Questions at a loop and helix edge of a cyclophilin-like protein

The site on this target sets a mixed chemical problem. A short helix offers small and greasy side chains, the loop beside it carries an exposed aromatic ring followed by positively charged residues, and further along lie a histidine, a tryptophan and an arginine. A binder has to cover the greasy part with side chains that fit, yet still answer the positive charge and the exposed backbone around it.

The target is a cyclophilin-like domain-containing protein from Alicyclobacillus, and the sequence shown may be one domain of it. The binder is a small helical protein of 71 residues. Every structure and every outcome described here is computed; nothing has been measured in a laboratory.

Target sequence: MPRTIELGEDALTIRLSGLTSIAAFKRKIVIPYKFIANVDTAAPNLQSLIRLGGTSIGDIQDGHFWHGEDWYFLSYEHPDKVISLTLNDYYIGDRLYKVIVVGVDSHQDMKAMIEAKLDHH

Starting binder sequence: MSEEEKFLEAMYENAVQIMMENGTSEEEAREIIEDGKDELAEYAKRYGFGKTPEEAIRLVLKLLQKHVNNQ

The two are predicted to dock like this:
């Protein structure tokens, strides 16, 4: 699987493999639940925001994108079969990430499991 | 080692260096490349003709990261 989500006690981990990992320059992204403001199962419409930064949102997205000082990580083939995380004050290095979107199997079940973790933290 | 194998190994080393320049540790970069090297080789065969190993990997990375440029 090119993308998987693992739910730990205090953080979720997105694991990347193959060409997806190469495109992202990352094997994993660790997001403590305290930085997650919202979880959705469809990719947000970022075109009006990101298009000015030279990024186009289509059916297949994979990589790091930015507009101004805000960063976005998008990795999916089907925009309605994703986990979309809206983040607060989450940095990777010196980059502030506002939204991370990843295509995963069983995305509705994954949303429910993430929401359960957010309720306990 | 064949000329193709020498080209691919140089290309992989350039990939590791590019990732390190972008903040990825050497250990993680080598893990990423080892995991995806067969796929990178296929891209290099298709798009790297007539290029240096560095030129080839920079093109391949651009293609992989430019998944939204389909208009």
């Amino acid at each position: 699987m090119p993308r998987t989500i693992e739910l730990g006690e205090d953080a979720l981990t997105i694991r990347l493999s193959g060409l997806t990992s190469i495109a992202a320059f990352k094997r994993k992204i660790v997001i403590p639940y305290k930085f997650i403001a919202n979880v959705d199962t469809a990719a947000p419409n970022l075109q009006s925001l990101i298009r000015l930064g030279g990024t186009s949102i289509g059916d297949i997205q994979d990589g790091h994108f930015w507009h101004g000082e805000d960063w976005y990580f998008l990795s999916y083939e089907h925009p309605d079969k994703v986990i979309s995380l809206t983040l607060n004050d989450y940095y990777i290095g010196d980059r502030l990430y506002k939204v991370i979107v990843v295509g995963v199997d069983s995305h509705q079940d994954m949303k429910a499991m993430i929401e359960a973790k957010l309720d306990h933290h | 080692m064949s000329e193709e194998e020498k080209f691919l190994e140089a290309m992989y080393e350039n990939a590791v260096q590019i990732m390190m320049e972008n903040g990825t540790s050497e250990e993680e970069a080598r893990e990423i490349i080892e995991d995806g090297k067969d796929e990178l080789a296929e891209y290099a065969k298709r798009y790297g003709f007539g290029k240096t190993p560095e030129e080839a990997i920079r093109l391949v990375l651009k293609l992989l990261q430019k998944h939204v440029n389909n208009q």

In the starting model, the binder's first helix places Ile18, Met19 and Asn22 against the target's Phe25. On its second helix, Ile32 lies across target residues Ser21 to Arg27, Glu28 and Asp35 face target Arg27, and Glu39, Leu40 and Tyr43 meet target Leu19 and Ile22. The third helix adds Leu61, Leu64 and Gln65. The starting design is the first incumbent, and each variant below is compared with the incumbent of its moment.

If the asparagine 22 to phenylalanine variant were made, would it lose grip on the target?

Prediction: No, its grip would tighten, and this variant becomes the incumbent. Residue 22 sits on the binder's first helix. As asparagine it touches only the target's Phe25. As phenylalanine it still does, and it also reaches target His64, Trp71 and Arg95, while its backbone hydrogen-bonds to Arg95. A likely reason is that a large aromatic side chain covers more of this partly aromatic surface than a small polar one.

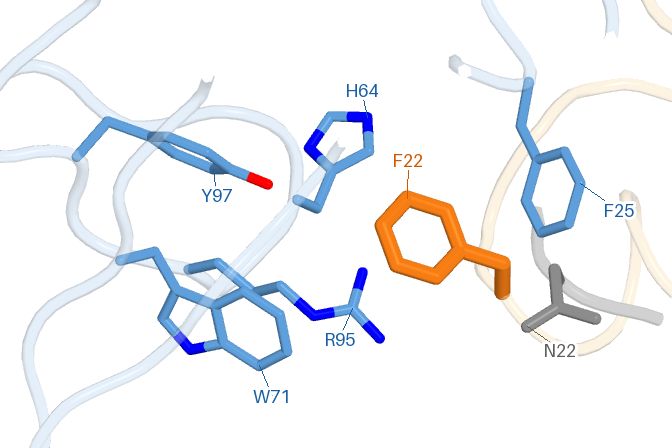
Asparagine 22 to phenylalanine, with the old side chain in gray, the new one in orange and target residues Phe25, His64, Trp71, Arg95 and Tyr97 in blue. Each close-up shows one of several predicted models, with close polar atoms joined by dashes; the text goes by what most predictions agree on, which may be fewer bonds.

Assess whether the methionine 19 to glutamine variant is likely to gain or lose affinity for the target.

Prediction: Likely to lose affinity, by a large margin; the incumbent stays. Methionine 19, on the first helix, packs against the target's Ile22 and Phe25. Glutamine keeps Phe25 but exchanges the packing on Ile22 for a hydrogen bond to that residue's backbone. The whole modelled pose shifts too, and the binder's Phe22 loses His64 and Arg95. The new hydrogen bond apparently does not repay the loss of a greasy side chain beside greasy neighbors.

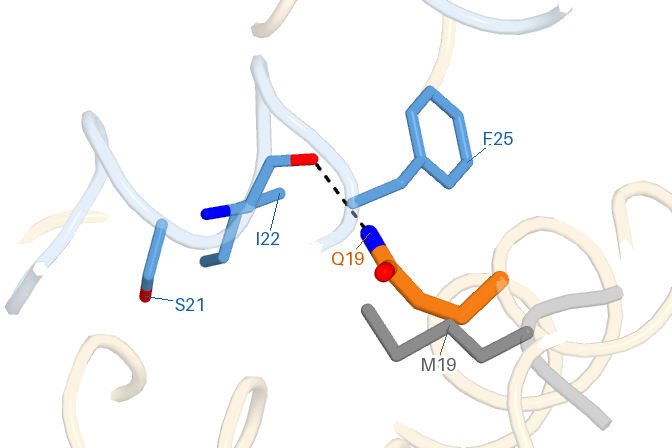
Methionine 19 to glutamine, beside target residues Ser21, Ile22 and Phe25.

Report the expected binding outcome of histidine 67 to glycine relative to the incumbent.

Prediction: Likely improved, and the substitution is carried forward. Residue 67 lies in the loop after the binder's third helix. The histidine only grazes the target's Asp62, and the glycine makes no lasting contact at all. The contacts therefore do not explain the gain; they show only that little was there to lose.

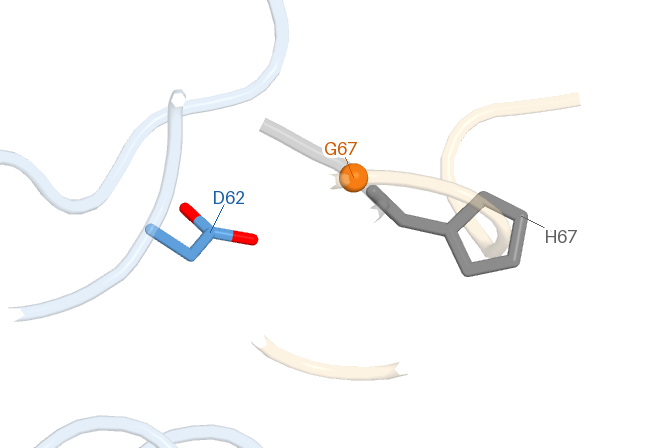
Histidine 67 to glycine, near target residue Asp62.

Classify the effect on binding of a triple variant, phenylalanine 22 to histidine, leucine 61 to arginine and leucine 64 to asparagine, as increased, decreased or unchanged.

Prediction: Decreased, and strongly; the incumbent stays. Histidine 22 holds on to the target's Phe25 but loses His64 and Arg95. On the third helix, Leu61 had packed on Phe25, and arginine there finds no stable partner. Leu64 had packed on target Leu19, whereas asparagine touches Ala23 instead. The pose also moves. Putting polar or charged groups where greasy ones met a greasy surface probably costs binding, but the three substitutions cannot be separated.

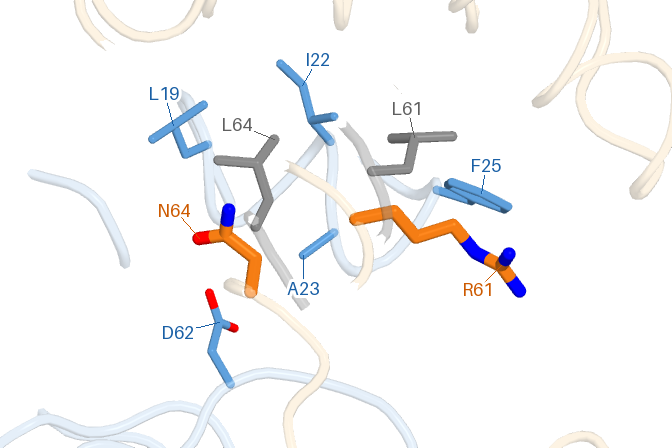
Leucine 61 to arginine and leucine 64 to asparagine, with target residues Leu19, Ile22, Ala23, Phe25 and Asp62.

If a variant combining phenylalanine 22 to threonine, aspartate 35 to glutamine and glutamate 39 to aspartate were made, would it lose grip on the target?

Prediction: Yes, its grip would loosen a great deal, so the incumbent is kept. Threonine 22 retains Phe25 and the backbone hydrogen bond to target Arg95, but no longer packs on His64 or Arg95. On the second helix, glutamine 35 still hydrogen-bonds to the backbone of the target's Gly18, yet its salt bridge with Arg27 is gone. Aspartate 39 still meets Leu19. Lost aromatic bulk and lost negative charge are both plausible causes, and this variant does not tell them apart.

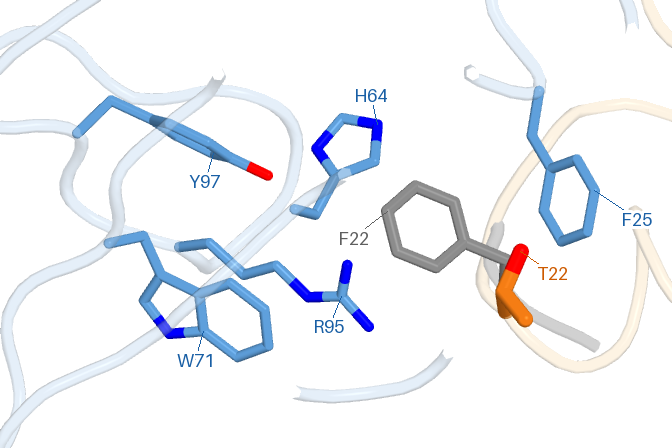
Phenylalanine 22 to threonine, with target residues Phe25, His64, Trp71, Arg95 and Tyr97.

Assess whether the glutamine 65 to alanine variant is likely to gain or lose affinity for the target.

Prediction: Likely to lose affinity, a plain loss rather than a drastic one, and the incumbent stands. Glutamine 65, on the third helix, hydrogen-bonds through its side chain to the backbone of the target's Ala23 and packs on Ala23 and Asp62. Alanine keeps none of these, though its backbone does pair with that of Asp62. Since this is the only substitution, the missing polar side chain is the probable reason.

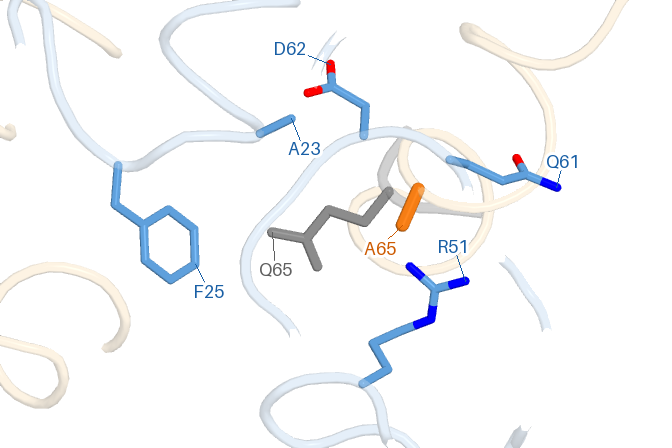
Glutamine 65 to alanine, with target residues Ala23, Phe25, Arg51, Gln61 and Asp62.

Report the expected binding outcome of phenylalanine 22 to valine, isoleucine 32 to threonine and asparagine 70 to histidine, made together, relative to the incumbent.

Prediction: Likely impaired, and severely; nothing is carried forward. Valine 22 keeps Phe25 and the backbone hydrogen bond to Arg95 but gives up packing on target His64 and Arg95. Threonine 32, mid-interface on the second helix, loses the target's Phe25 and Lys26 while keeping Ser21, Ile22 and Arg27. Residue 70, in the tail, has almost no contact before and none after. Smaller side chains at 22 and 32 leave less surface covered, which may account for the drop, though the shares are unknown.

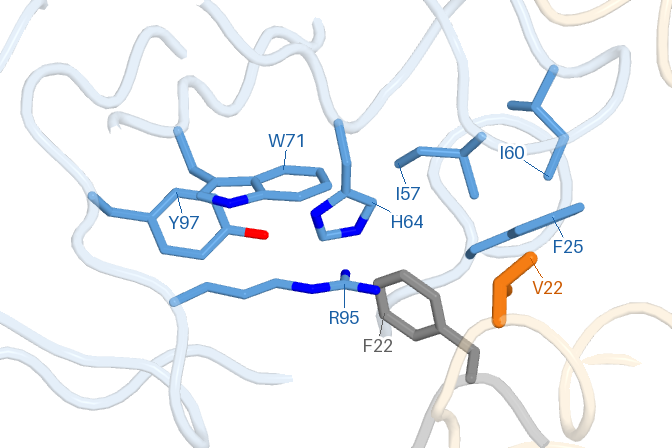
Phenylalanine 22 to valine, with target residues Phe25, Ile57, Ile60, His64, Trp71, Arg95 and Tyr97.

Classify the effect on binding of glutamate 28 to arginine, leucine 61 to proline and leucine 64 to glutamate, made together, as increased, decreased or unchanged.

Prediction: Decreased, by a wide margin, leaving the incumbent in place. In the incumbent, Glu28 on the second helix packs on and hydrogen-bonds to target Arg27, Leu61 meets Phe25 and Leu64 meets Leu19. For the variant, the model settles on no trustworthy arrangement, so its contacts cannot be read. An arginine facing positive charge, a proline within a helix and an acid in a greasy spot are each reasonable suspects, and none can be singled out.

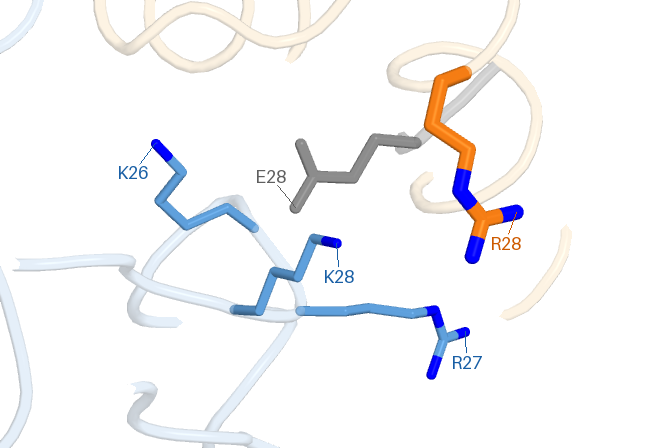
Glutamate 28 to arginine, with target residues Lys26, Arg27 and Lys28.

If a variant combining valine 60 to leucine, leucine 61 to isoleucine and asparagine 69 to leucine were made, would it lose grip on the target?

Prediction: No, its grip would tighten, and all three substitutions enter the new incumbent. Residues 60 and 61 are on the third helix and 69 is in the tail. Isoleucine 61 packs on the target's Phe25 just as leucine did, while positions 60 and 69 have no lasting contact before or after. The listed contacts do not explain the gain, and it cannot be assigned to any one of the three.

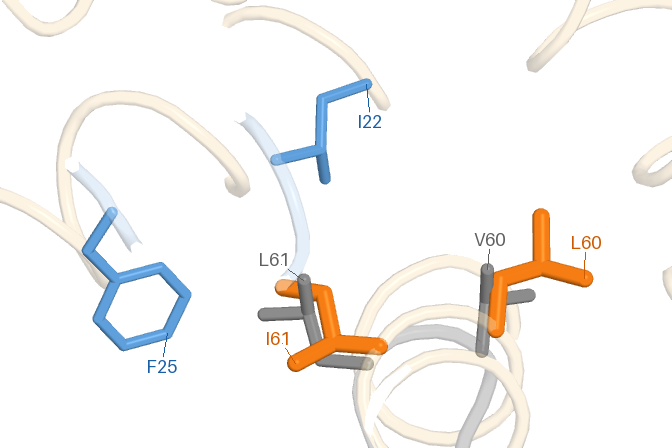
Valine 60 to leucine and leucine 61 to isoleucine, with target residues Ile22 and Phe25.

Assess whether the tyrosine 43 to isoleucine variant is likely to gain or lose affinity for the target.

Prediction: Likely neither; affinity probably holds, and the incumbent is retained. Residue 43 is near the end of the second helix, and both side chains pack on the target's Leu19. Elsewhere Glu28 stops packing on Arg27, with no visible penalty. Leu19 seems content with either greasy partner, so the aromatic ring looks dispensable here.

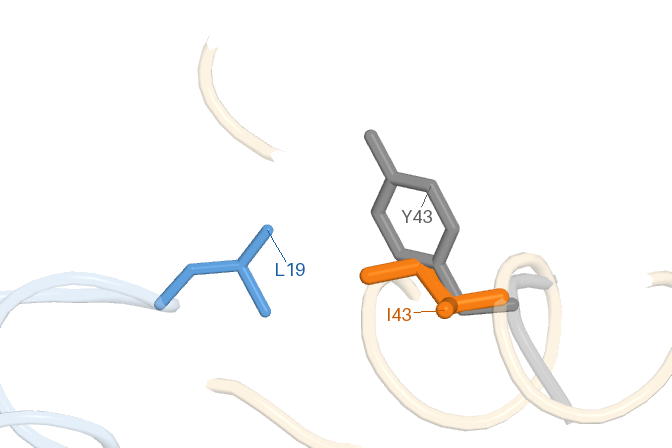
Tyrosine 43 to isoleucine, with target residue Leu19.

Report the expected binding outcome of phenylalanine 22 to tyrosine, leucine 64 to proline and glutamine 65 to glutamate, made together, relative to the incumbent.

Prediction: Likely impaired, and heavily; the incumbent stays. Tyrosine 22 keeps the target's Phe25 but loses His64 and Arg95. Proline 64 leaves Leu19 and Ile22 and lands on target Phe65 and Trp66, and glutamate 65 loses its contacts with Ala23 and Asp62. The pose shifts, and Glu28 lets go of Arg27. Proline tends to disturb a helix, which may contribute, but the fall cannot be pinned on tyrosine or on any other single substitution.

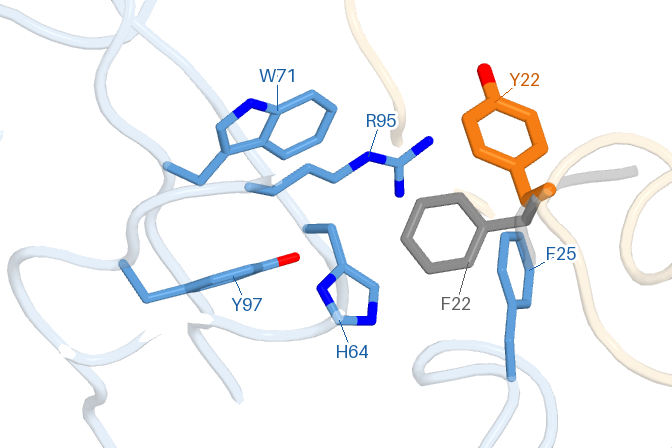
Phenylalanine 22 to tyrosine, with target residues Phe25, His64, Trp71, Arg95 and Tyr97.

Classify the effect on binding of phenylalanine 22 to isoleucine, glutamate 28 to tyrosine and tyrosine 43 to lysine, made together, as increased, decreased or unchanged.

Prediction: Decreased, again by a large amount, and the incumbent is unchanged. Isoleucine 22 touches only the target's Phe25, without His64 or Arg95. Tyrosine 28 still packs on Lys26 and Arg27 and hydrogen-bonds to the backbone of Arg27, but being uncharged it cannot keep glutamate's salt bridge with Lys26. Lysine 43 still reaches Leu19. The losses at 22 and 28 are the likelier sources, with their shares unresolved.

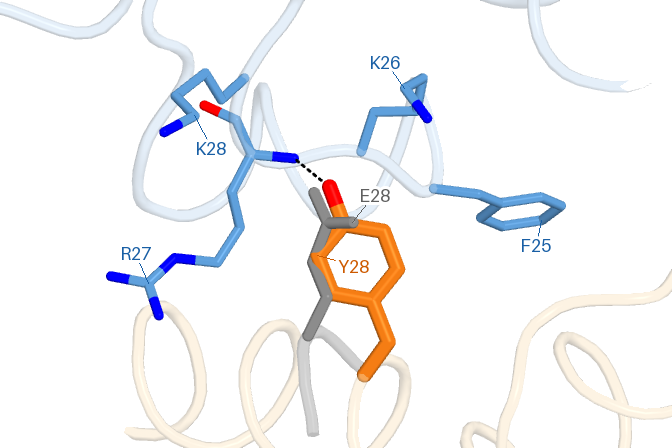
Glutamate 28 to tyrosine, with target residues Phe25, Lys26, Arg27 and Lys28.

If the leucine 40 to alanine variant were made, would it lose grip on the target?

Prediction: No, its grip stays about the same, and the incumbent remains. Leucine 40, on the second helix, packs on the target's Ile22. Alanine is much smaller and only brushes Ile22 and Leu19. That so little changes suggests this contact carries little weight, perhaps because other greasy side chains also cover Ile22.

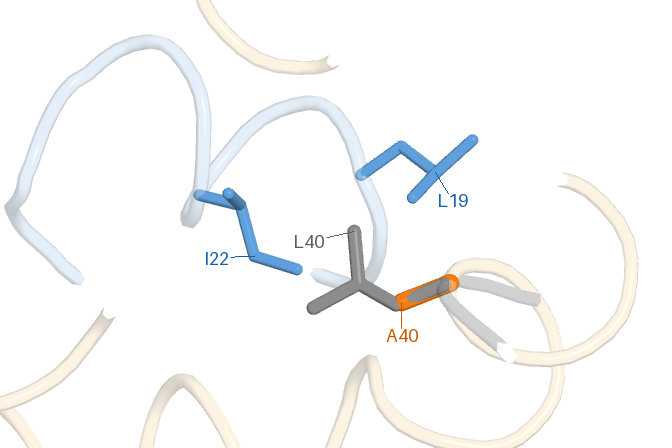
Leucine 40 to alanine, with target residues Leu19 and Ile22.

Assess whether the isoleucine 32 to leucine variant is likely to gain or lose affinity for the target.

Prediction: Likely to lose affinity, plainly though not drastically, so isoleucine stays in the incumbent. Leucine 32 still packs on the target's Ser21, Phe25, Lys26 and Arg27 but drops Ile22. Leu64 also loses Ile22, and Glu28 its packing on Arg27. The two side chains are equally greasy and of the same size, so the difference in their shape is the probable cause.

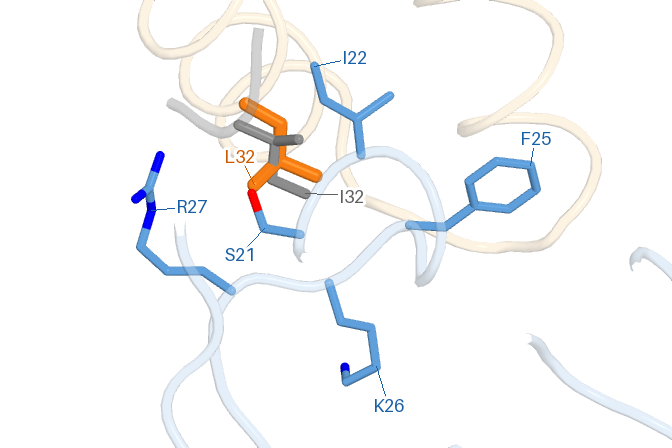
Isoleucine 32 to leucine, with target residues Ser21, Ile22, Phe25, Lys26 and Arg27.

Report the expected binding outcome of phenylalanine 22 to glycine, threonine 52 to serine and isoleucine 61 to leucine, made together, relative to the incumbent.

Prediction: Likely impaired, to a large degree; the incumbent holds. Glycine 22 has no side chain to pack with, and only its backbone hydrogen bond to target Arg95 survives. Residue 52, in a loop, makes no lasting contact in either form, and leucine 61 packs on Phe25 as isoleucine did. The emptied position 22 is the most visible loss, though the variant does not isolate it.

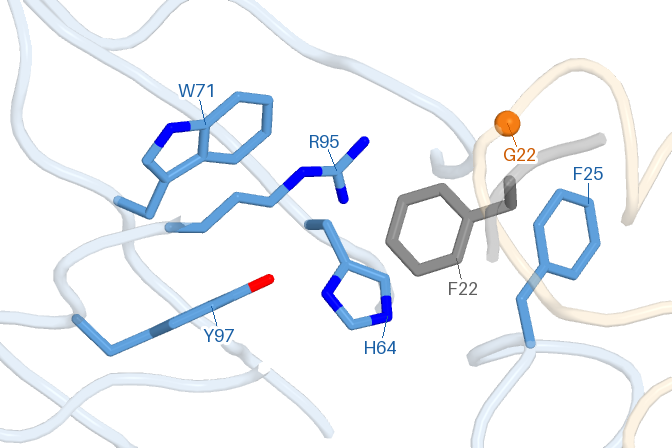
Phenylalanine 22 to glycine, with target residues Phe25, His64, Trp71, Arg95 and Tyr97.

Classify the effect of glutamate 31 to valine on binding to the target as increased, decreased or unchanged.

Prediction: Unchanged, near enough, and the incumbent is kept. Glutamate 31, on the second helix, scarcely meets the target's Arg27. Valine does pack on it, but the neighboring Glu28 stops doing so. One contact gained and one lost may simply offset each other.

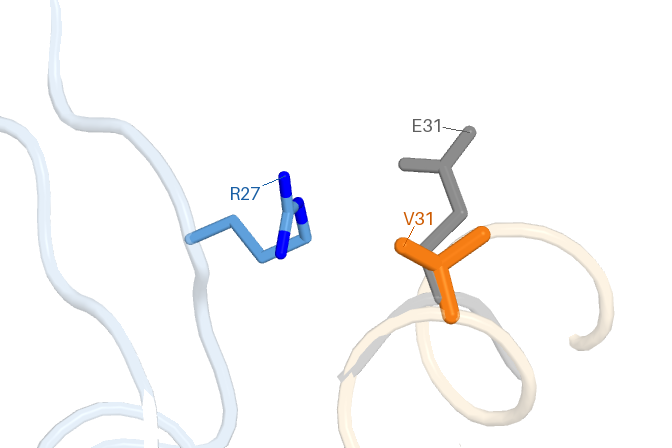
Glutamate 31 to valine, with target residue Arg27.

If the isoleucine 32 to tryptophan variant were made, would it lose grip on the target?

Prediction: Yes, its grip would loosen badly, and the incumbent stays. Isoleucine 32 packs on five target residues, from Ser21 to Arg27. With tryptophan the model gives no reliable placement, so the new contacts are unknown. The side chain is far bulkier, and probably too large for the space that isoleucine fills.

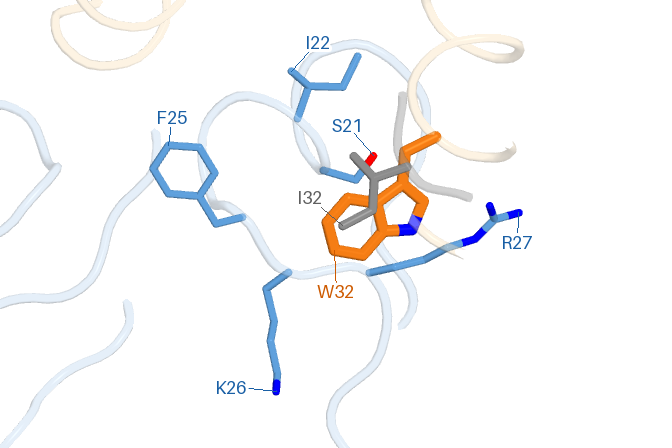
Isoleucine 32 to tryptophan, with target residues Ser21, Ile22, Phe25, Lys26 and Arg27.

Assess whether the glutamine 71 to methionine variant is likely to gain or lose affinity for the target.

Prediction: Likely neither; affinity probably holds, and the incumbent is not replaced. Residue 71 is the last in the binder's chain, and neither side chain makes a lasting contact with the target. A change from polar to greasy out here has nothing nearby to act on.

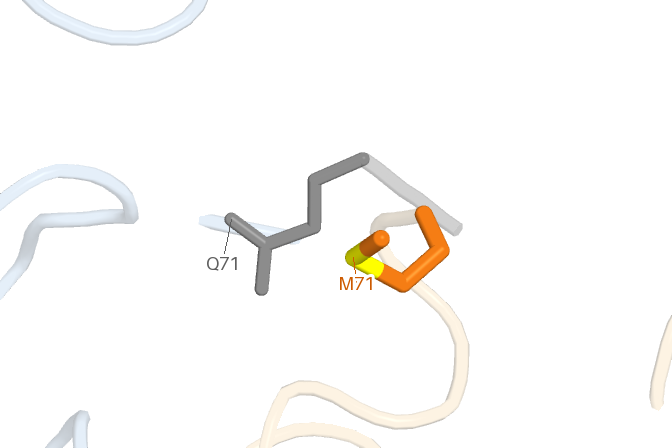
Glutamine 71 to methionine, with the old binder laid onto the new pose and no target residue close enough to be drawn.

Report the expected binding outcome of phenylalanine 22 to aspartate, aspartate 38 to glutamate and glutamine 65 to arginine, made together, relative to the incumbent.

Prediction: Likely impaired, clearly but not drastically; the incumbent stays. Aspartate 22 keeps the target's Phe25 and forms a salt bridge with Arg95, but loses His64. Arginine 65 retains glutamine's contacts with Ala23 and Asp62 and adds Phe25. Residue 38 touches nothing in either form. The new charge pairing apparently does not make up for the missing aromatic ring, though the combination leaves this unproven.

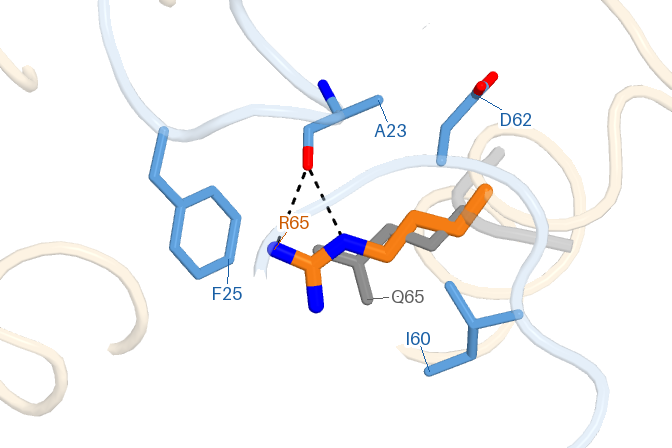
Glutamine 65 to arginine, with target residues Ala23, Phe25, Ile60 and Asp62.

The last incumbent is therefore the overall best. It carries phenylalanine 22, leucine 60, isoleucine 61, glycine 67 and leucine 69, and it is predicted to bind far better than the starting design.

Final binder sequence: MSEEEKFLEAMYENAVQIMMEFGTSEEEAREIIEDGKDELAEYAKRYGFGKTPEEAIRLLIKLLQKGVLNQ

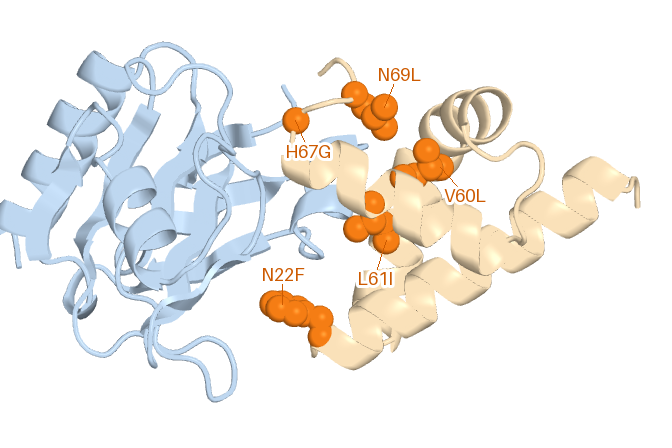
The whole final complex, with the target in pale blue, the binder in pale orange and the side chains that differ from the start shown as orange spheres.

What does this target want from a binder? The predictions favor a greasy core with charge at its edge. Position 22 favors phenylalanine, which reaches target Phe25, His64 and Arg95. Its arrival, tested alone, improves the outcome, and every variant that replaces it ranks lower and loses His64, though always alongside other substitutions. Position 32 favors isoleucine: leucine alone is worse and tryptophan alone far worse, so shape and size both appear to matter. Position 19 favors methionine over glutamine.

Position 65 favors a side chain that can hydrogen-bond to the backbone of target Ala23, as glutamine does; alanine alone is worse. Positions 61 and 64 seem to call for greasy side chains, and polar, charged or proline replacements there appear only in variants that fall far, always in company. Acids at 28 and 35 suit target Lys26 and Arg27, but no variant tests either alone.

Other places are forgiving. Tyrosine or isoleucine serves at 43, leucine or alanine at 40, glutamate or valine at 31, and the chain end at 71 hardly matters. Glycine at 67 is favored for reasons the contacts do not show. The predictions advise against shrinking or recharging position 22, reshaping position 32, or trading the greasy contacts around target Ile22 and Phe25 for polar ones.